Edits to a minibinder for a DAK2 domain

The binder covers a mostly helical surface of a DAK2 domain from Actinomycetota, where leucines and other nonpolar side chains lie among aspartates and glutamates, bordered by loops rich in proline. The structures and binding outcomes described here all come from computation, and none has been measured.

Target sequence: MSFPSQISAIELLSAFRSIAQVVAEHEQALNRLQTEDEEDSGSAWESAREQELESEQGLEGEQGLEGEQGLEGESNPGVRENLRSDTSDSTGSDFDGTDFAGTDFAGTDLAGTDLARTLAAAVAVADGAADMAHLFDGLRRGAAEGAAGPAGQSLATVFSGLAEVLCNLDHLDGAGLALGLEVAAELLASQENGQNRGAMAAVLAATAAGALSAVDDGADLAEVVITAADEGLEELELGPQSNPDLADRGVVDAAAAGFLLMLDTLASVLTGEPLPSPPEDAPRLITGGLQFVVRCEVVAHEGCGLESANWLESTWHELGTLKLFDGIGPIWKAELLTTLPGEAVEAIFAVGRPQNLHIGLPTEPS

Starting binder, 69 residues: MSNSNPIDRSLYRRLRSKIEELREAGEELGEPAEVLARLPHLRSIFLVYGITDEETAEWIAEIIRELER

This is the structural model for those sequences.
């Protein structure tokens, strides 16, 4: 099975529609990267340590999950940020994209939301493009006109840099992508205050270096994209270690993470692999009808109060028959009869950590 | 974790690199959950891609077994 060494403008426009959809589906996950909750999740790990018995949490054992949650570890500020009303944006607000820095200063700067809006505007203007010149002229103009916040402005700059190279080509190939990323990174660097490790310009530069290296090694387009994203990811994770602004909050640059998700989505399109999925619905698995009792105590993360308890109760109610749920206080008690015990336990980690966890078969026939 | 899609392979390789760094620093790794707690930023990135803490812990356990062969 070989992957294409180049793709047409029509194929690339289709890929950008998928990319826009994936970024939109991930907008809240990206927004959560900006919150301080990530430090708070450390305490959940410490309690889980005492409960994991066979903590082979690899493929073999699903127990011992305790320490690993996503943490949105939900600090209180993260919850409040999710209530910002940028979601009311409509396509009728084309002035947003043409206001220069005004959009940057007026917005609340939810990077996932802002990227999704900006990318949707770019794709809408590029709609119907049948060659690279029309495609990237449309993406550039649509992103510039629709840019929302600092993340949207950065993406508009990226499309401007890509367009300087790719508008002149008949198709996208690895060499064109590498050069386009390099130009985009240079434009971002010229516009950002201080090129700090792990920030958007540095991540883009790392993606360009990765793409160029892959081209030099003779990689096909998909491998060029995969290598670019991998090098960008390495740079992204250095931000909290080396960049004072990111380190102070313990976060990665969420706009840069969103751009890497765009590259990874392009890689999925090129390889025919499933598109990235956000954290979410677990499919109901058929276990032969066999039901399990999941019984535990939940030690809530700091900042997870009544709303988080209500969310877990509602989530568990969707997974089966909720026998007991007491979500009051710092330790919640819960018992669920479910055919999906793994998903039940995974849901706990969103709001806390389990202790005294029991998963077994019901003792009474029904 | 071997024949999964390219994104998963890239993330797995990144996780392995971080675990190797911990071992080179002389640290006892311990349980996968404890290892994950020491990698909060990579964990956050994995969660964006829908990779749960349970899945990441499974990857850590596999990596530890591979490194201890």
């Amino acid at each position: 099975m070989s992957f294409p060494s180049q793709i047409s403008a029509i194929e690339l426009l289709s890929a950008f529609r998928s990319i826009a959809q994936v970024v939109a589906e991930h907008e809240q996950a990206l927004n959560r990267l900006q919150t301080e909750d990530e430090e708070d999740s450390g305490s959940a790990w410490e309690s889980a340590r005492e409960q994991e018995l066979e903590s082979e949490q690899g493929l073999e054992g699903e127990q011992g999950l305790e320490g690993e949650q996503g943490l949105e570890g939900e600090s209180n500020p993260g919850v409040r940020e999710n209530l910002r009303s940028d979601t009311s944006d409509s396509t009728g607000s084309d002035f947003d994209g043409t206001d220069f820095a005004g959009t940057d200063f007026a917005g609340t700067d939810l990077a996932g939301t802002d990227l999704a809006r900006t990318l949707a505007a770019a794709v809408a203007v590029a709609d119907g493009a049948a060659d690279m010149a029309h495609l990237f002229d449309g993406l550039r103009r649509g992103a510039a006109e629709g840019a929302a916040g600092p993340a949207g402005q950065s993406l508009a700059t990226v499309f401007s840099g890509l367009a300087e190279v790719l508008c002149n080509l008949d198709h996208l190939d690895g060499a064109g992508l590498a050069l386009g990323l390099e130009v985009a990174a240079e434009l971002l660097a010229s516009q950002e205050n201080g090129q700090n490790r792990g920030a958007m310009a540095a991540v883009l530069a790392a993606t360009a270096a990765g793409a160029l290296s892959a081209v030099d090694d003779g990689a096909d387009l998909a491998e060029v994209v995969i290598t670019a994203a991998d090098e960008g990811l390495e740079e992204l994770e250095l931000g909290p270690q080396s960049n004072p602004d990111l380190a102070d909050r313990g976060v990665v640059d969420a706009a840069a993470a969103g751009f890497l998700l765009m590259l990874d989505t392009l890689a999925s399109v090129l390889t025919g692999e499933p598109l990235p999925s956000p954290p979410e619905d677990a499919p109901r698995l058929i276990t032969g009808g066999l039901q399990f009792v999941v019984r535990c105590e939940v030690v809530a993360h700091e900042g997870c109060g009544l709303e988080s308890a209500n969310w877990l109760e509602s989530t568990w109610h969707e997974l089966g028959t909720l026998k007991l749920f007491d979500g009051i206080g710092p330790i919640w008690k819960a018992e669920l009869l479910t055919t999906l015990p793994g998903e039940a336990v995974e849901a706990i980690f969103a709001v806390g950590r389990p202790q005294n966890l029991h998963i077994g078969l019901p003792t009474e026939p029904s | 974790m071997s024949n999964s899609n390219p994104i998963d392979r890239s993330l797995y390789r990144r996780l392995r690199s971080k675990i190797e760094e911990l071992r080179e620093a002389g640290e006892e790794l311990g349980e996968p959950a404890e290892v994950l707690a020491r990698l909060p930023h990579l964990r956050s990135i994995f969660l964006v891609y829908g990779i749960t803490d349970e899945e990441t812990a499974e990857w850590i356990a596999e990596i530890i077994r591979e490194l201890e062969r």

In the starting model, the binder's helix 1 forms salt bridges from Arg13 to target Asp230, from Arg14 to target Glu234 and Glu237, and from Lys18 to target Glu237. On its helix 3, Ile45 lies against target Leu233, Leu236 and Val252, Val48 against target Ala29, Leu30 and Leu33, and Tyr49 against target Leu261 and Asp264. Each mutant is made from the best design so far, the incumbent, and compared with it. Edits are always to the binder, and residues numbered above 200 always belong to the target.

T52H+D53N makes predicted binding much weaker, and the starting design remains the incumbent. Binder Thr52 is in a loop and Asp53 in helix 4, and neither has a steady contact with the target. The mutant cannot be placed on the target with confidence. The contacts offer no explanation, and the effects of the two edits cannot be separated.

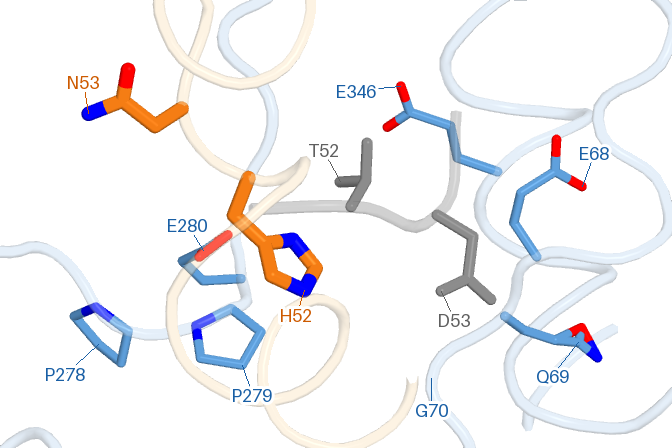
T52H+D53N laid onto the earlier pose near target Glu68, Gln69, Pro278 and Pro279, with old side chains in gray, new ones in orange and target residues in blue. The close-ups each come from a single predicted structure, whose polar contacts are dashed; only those that persist from model to model count as bonds in the text.

With H41G, computed binding goes up, and the mutant becomes the incumbent. Binder His41, in helix 3, lies against Pro240 and Gly250 and hydrogen bonds to the Gly250 backbone, whereas glycine only grazes Glu237, Pro240 and Val252. The pose shifts: binder Pro40 meets Pro240, Ser44 meets Val251 and Arg14 hydrogen bonds to the Asp230 backbone, while Pro6 leaves Ile226. Removing the ring may let helix 3 settle better against the target, so a residue that makes contacts can still be in the way.

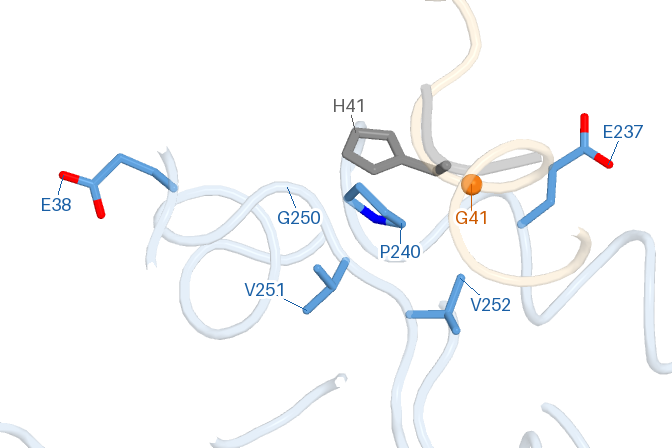
H41G with target Glu237, Pro240, Gly250, Val251 and Val252.

I7K+S44Y scores far below the incumbent and is dropped. Binder Ile7, in helix 1, only brushes Asp264, while Ser44, in helix 3, fits against Val251 and Val252 and hydrogen bonds to the Val252 backbone. No reliable pose emerges for the mutant. A tyrosine may be too large for the serine's place, but the lysine could also be responsible.

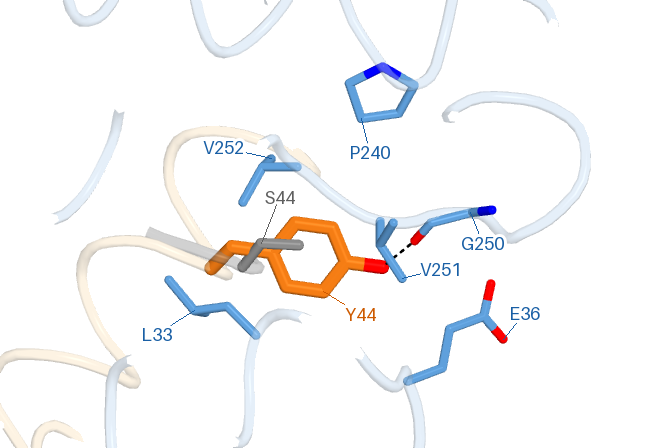
S44Y with target Leu33, Pro240, Gly250, Val251 and Val252.

R43Y is predicted to be very harmful and is not kept. Binder Arg43 is in helix 3 and has no lasting target contact in the incumbent, yet with tyrosine there the binder's placement becomes uncertain. Losing a positive charge near an acidic target might matter, but the contacts do not account for the result.

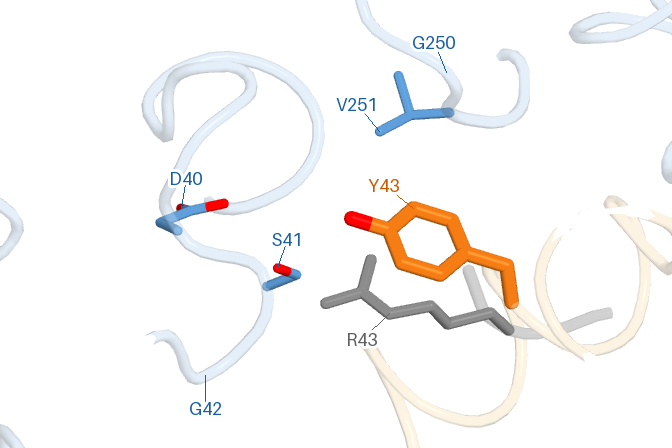
R43Y laid onto the earlier pose near target Asp40, Ser41, Gly250 and Val251.

P6F+I45V leaves computed binding about level, so the incumbent stays. In the binder's helix 1, Pro6 touches only Glu273, while phenylalanine also reaches Ile226 and Ala267 and makes a backbone hydrogen bond to Glu273. Nearby, binder Asn5 gains contact with Pro274 and Arg9 forms a salt bridge with Glu273. In helix 3, the shorter Val45 keeps Leu233 and Val252 but loses the isoleucine's contacts with Leu236 and Glu237. A gain at one site may cancel a loss at the other, though neither edit is tested alone.

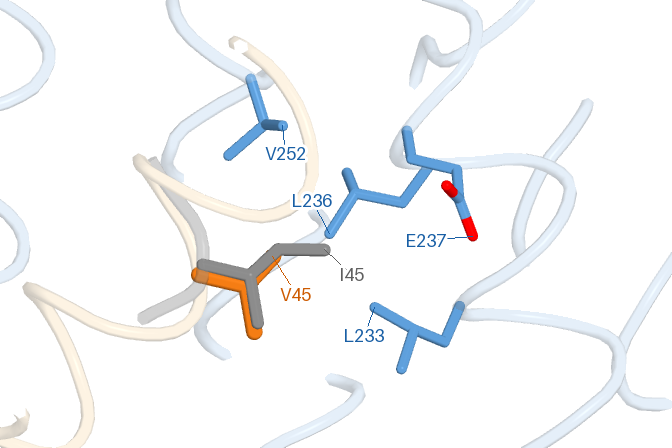
I45V with target Leu233, Leu236, Glu237 and Val252.

Computed binding goes down with N5E, which is set aside. Neither asparagine nor glutamate holds a steady target contact from this position in the loop before helix 1. The pose shifts, bringing binder Tyr49 onto Pro276 and taking Ile45 off Glu237. An added negative charge may be unwelcome near an acidic surface, although no direct contact shows this.

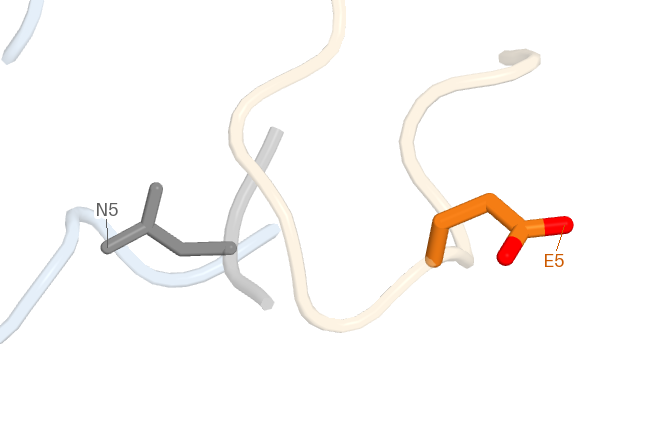
N5E with the old binder laid onto the new pose and no target residue close enough to draw.

Y49M gives much weaker predicted binding, and the tyrosine stays. From helix 3, binder Tyr49 rests its ring on Leu261 and hydrogen bonds to Asp264. Methionine is nonpolar too, but it has neither the flat ring nor the hydroxyl, and the mutant has no dependable pose. The site probably suits a side chain that can serve the leucine and the aspartate at once.

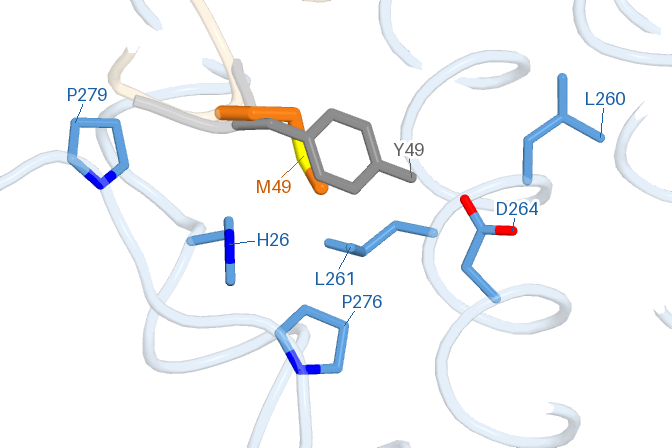
Y49M laid onto the earlier pose near target His26, Leu260, Leu261 and Asp264.

R14F scores far below the incumbent and is discarded. Binder Arg14, in helix 1, lies along Asp230 and Leu233, with a salt bridge to Asp230 and a hydrogen bond to its backbone. The mutant adopts a different pose, with Phe14 against Leu275 and Pro276. A phenylalanine side chain cannot make polar bonds of that kind, which may be why the helix does not hold its place.

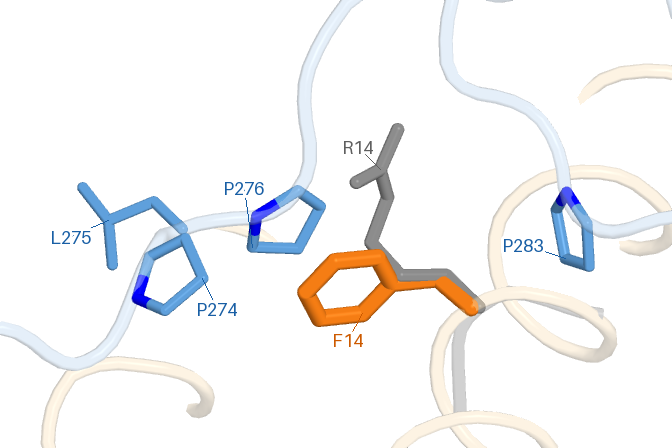
R14F with the old binder laid onto the new pose, near target Pro274, Leu275 and Pro276.

With P6L+K18R, computed binding goes up sharply, and both edits pass into the new incumbent. Both are in helix 1. Leu6 extends the proline's contact with Glu273 to Ile226 and Ala267 and adds a backbone hydrogen bond to Glu273, plausibly because leucine has the backbone NH that proline lacks. Arg18 keeps the lysine's salt bridge with Glu237 and also lies against that residue. As the pose shifts, binder Arg9 pairs with Glu273 and Leu11 meets Leu233, while Arg14 loses its polar bonds to Asp230 and Pro40 leaves Pro240. Neither edit can be credited alone, especially as Phe6 makes the same contacts in a mutant with no net gain.

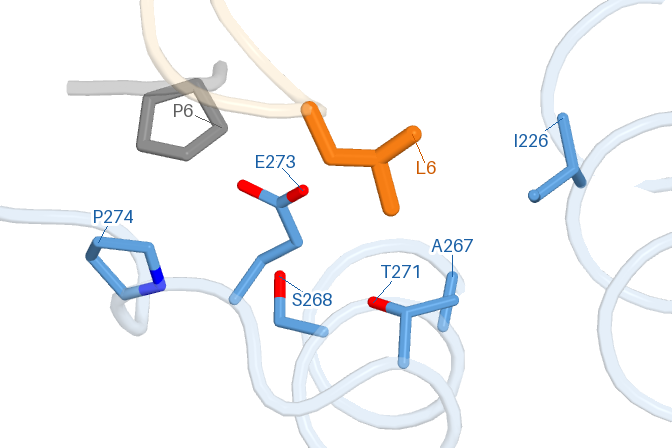
P6L with target Ile226, Ala267, Thr271 and Glu273.

S10R is predicted to be helpful and is carried forward. Binder Ser10, in helix 1, hydrogen bonds to Asp230, whereas the longer, positively charged arginine forms salt bridges with both Asp230 and Asp264. The pose shifts and binder Leu6 loses Ala267, but pairing with these aspartates appears to outweigh that loss.

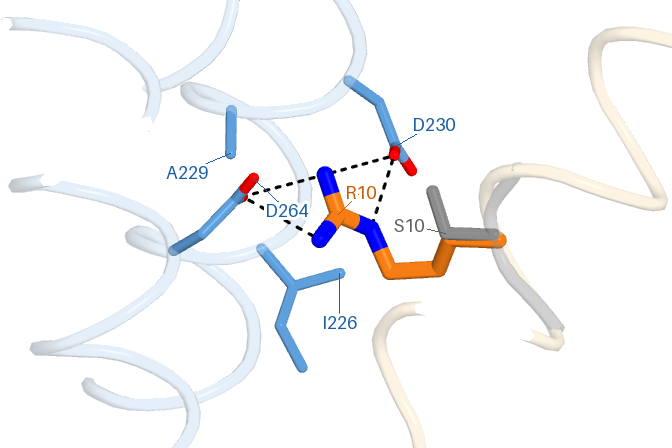
S10R with the old binder laid onto the new pose, near target Ile226, Ala229, Asp230 and Asp264.

N5T is predicted to be harmless but brings no gain, and the incumbent stands. Binder Asn5 now rests on Pro274, and threonine does the same. This loop position seems to accept either small, neutral side chain, in contrast to the glutamate tried in an earlier incumbent.

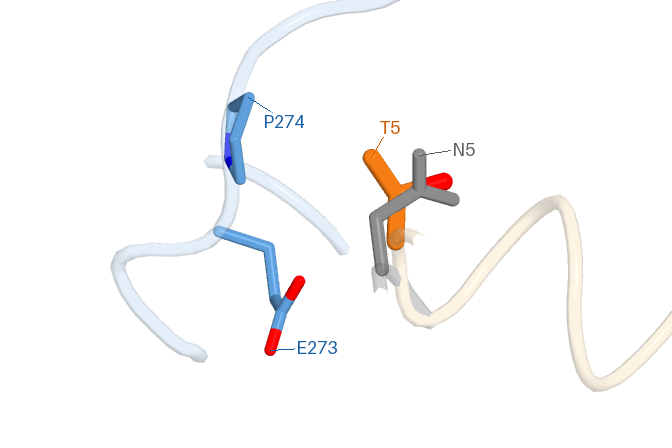
N5T with the old binder laid onto the new pose, near target Glu273 and Pro274.

Predicted binding is essentially unchanged by E34D, which is not adopted. Binder position 34, in helix 2, has no steady target contact with either residue. The pose shifts, but shortening a side chain that keeps its charge and stays clear of the target has little apparent effect.

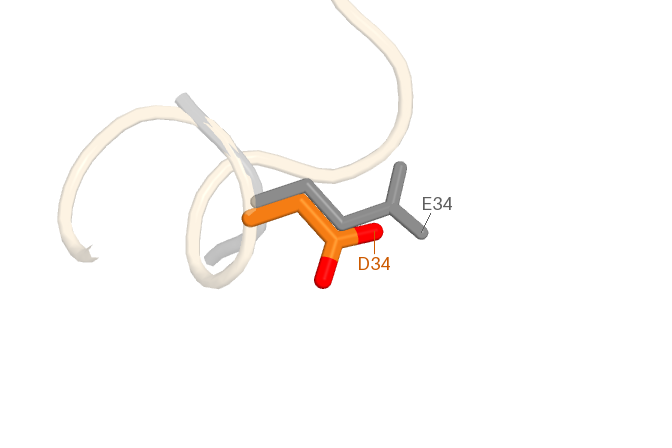
E34D, with no target residue close enough to draw.

D53E scores below the incumbent, so the aspartate is retained. Binder Asp53, in helix 4, makes glancing contact with Leu290 and Leu361, which glutamate does not keep. The pose shifts and binder Val48 loses target Ala29. With the charge unchanged, the cost may come from a disturbance to the neighbouring helix 3, though the contacts give only a weak clue.

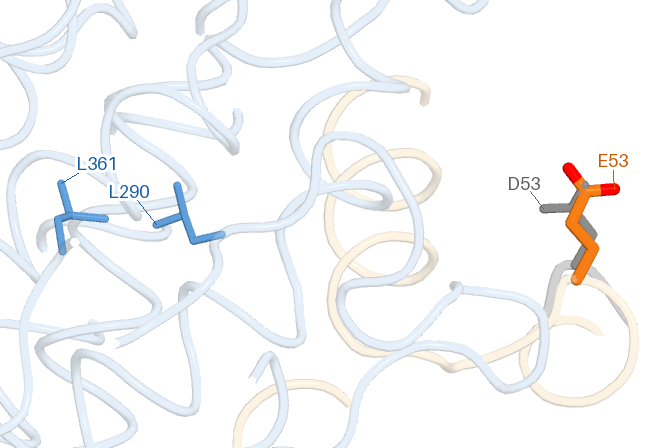
D53E with target Leu290 and Leu361.

Predicted binding is far weaker with R10E, and the edit is dropped. In place of binder Arg10 and its salt bridges to Asp230 and Asp264, helix 1 now carries a negative charge, and no trustworthy pose is found. Repulsion is the likely cause, and it fits the order at this position: positive arginine above neutral serine, and negative glutamate far below arginine.

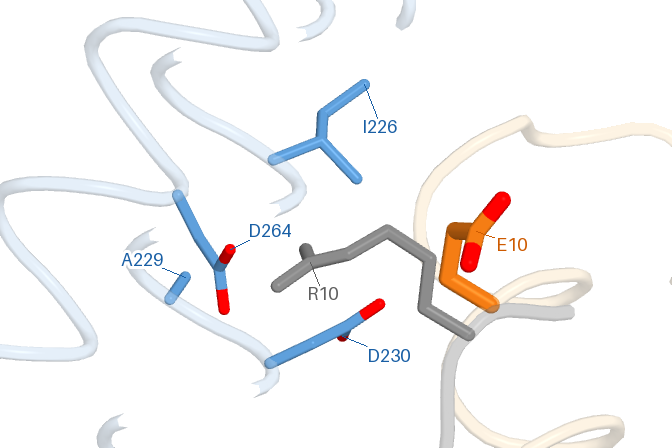
R10E with target Ile226, Ala229, Asp230 and Asp264.

L42Q is predicted to be strongly harmful, and the incumbent is unchanged. Binder Leu42, in helix 3, lies against Glu237, and with glutamine the model cannot settle the binder on the target. That contact alone hardly explains so large a loss. The leucine may also support the binder's own fold, a job that a polar side chain would do poorly.

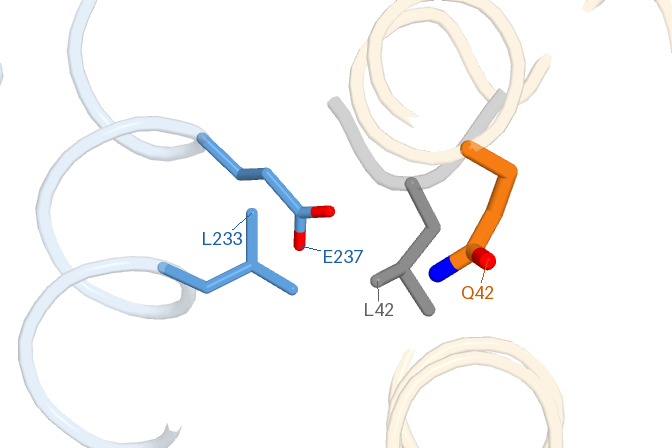
L42Q with target Leu233 and Glu237.

R14Y scores about level with the incumbent and does not replace it. Binder Arg14 now lies along Leu233 and Glu234 and forms a salt bridge with Glu237. Tyrosine covers the same residues and hydrogen bonds to Glu237, while binder Leu6 gains Thr271. A polar tip may be what position 14 needs, since tyrosine is tolerated and phenylalanine is not. However, R14F is made in an earlier incumbent, where Arg14 pairs with Asp230, so the hydroxyl is not the only difference.

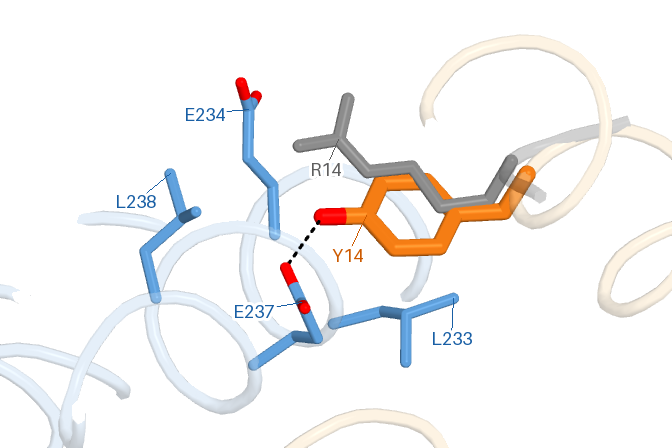
R14Y with target Leu233, Glu234, Glu237 and Leu238.

The best design overall carries P6L+S10R+K18R+H41G. Its predicted binding is much stronger than that of the starting design, and its interface is modelled with confidence.

Final binder: MSNSNLIDRRLYRRLRSRIEELREAGEELGEPAEVLARLPGLRSIFLVYGITDEETAEWIAEIIRELER

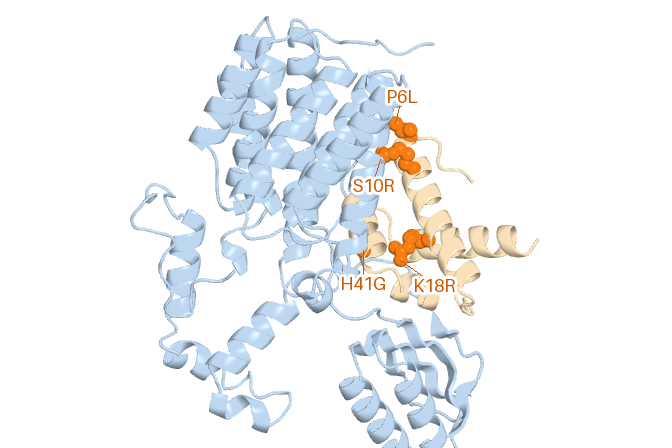
The final complex, with the target in pale blue, the binder in pale orange and the side chains that differ from the start as orange spheres.

The predictions favor a binder whose helix 1 presents positive charge to the target's acidic residues. Arg10 between Asp230 and Asp264 has the clearest support, and it is joined by Arg9 at Glu273 and by Arg14 and Arg18 at Glu237. Position 14 also accepts tyrosine, which is likewise long with a polar tip. Leucine at position 6, against Ile226, is favored together with Arg18, though their separate contributions are unknown.

On helix 3, the predictions favor glycine over histidine at position 41, leucine at 42, and tyrosine at 49 to meet Leu261 and Asp264. The final model also has the small Ser44 against the loop at Val251 and Val252, nonpolar Ile45 on Leu233, Leu236 and Val252, and nonpolar Val48 on target Ala29, Leu30 and Leu33. The changes to avoid are glutamate at binder position 5, 10 or 53, phenylalanine at 14, glutamine at 42, tyrosine at 43 and methionine at 49, along with the pairs I7K+S44Y and T52H+D53N. Several of these replace residues with little or no target contact, so such positions cannot be assumed free to change.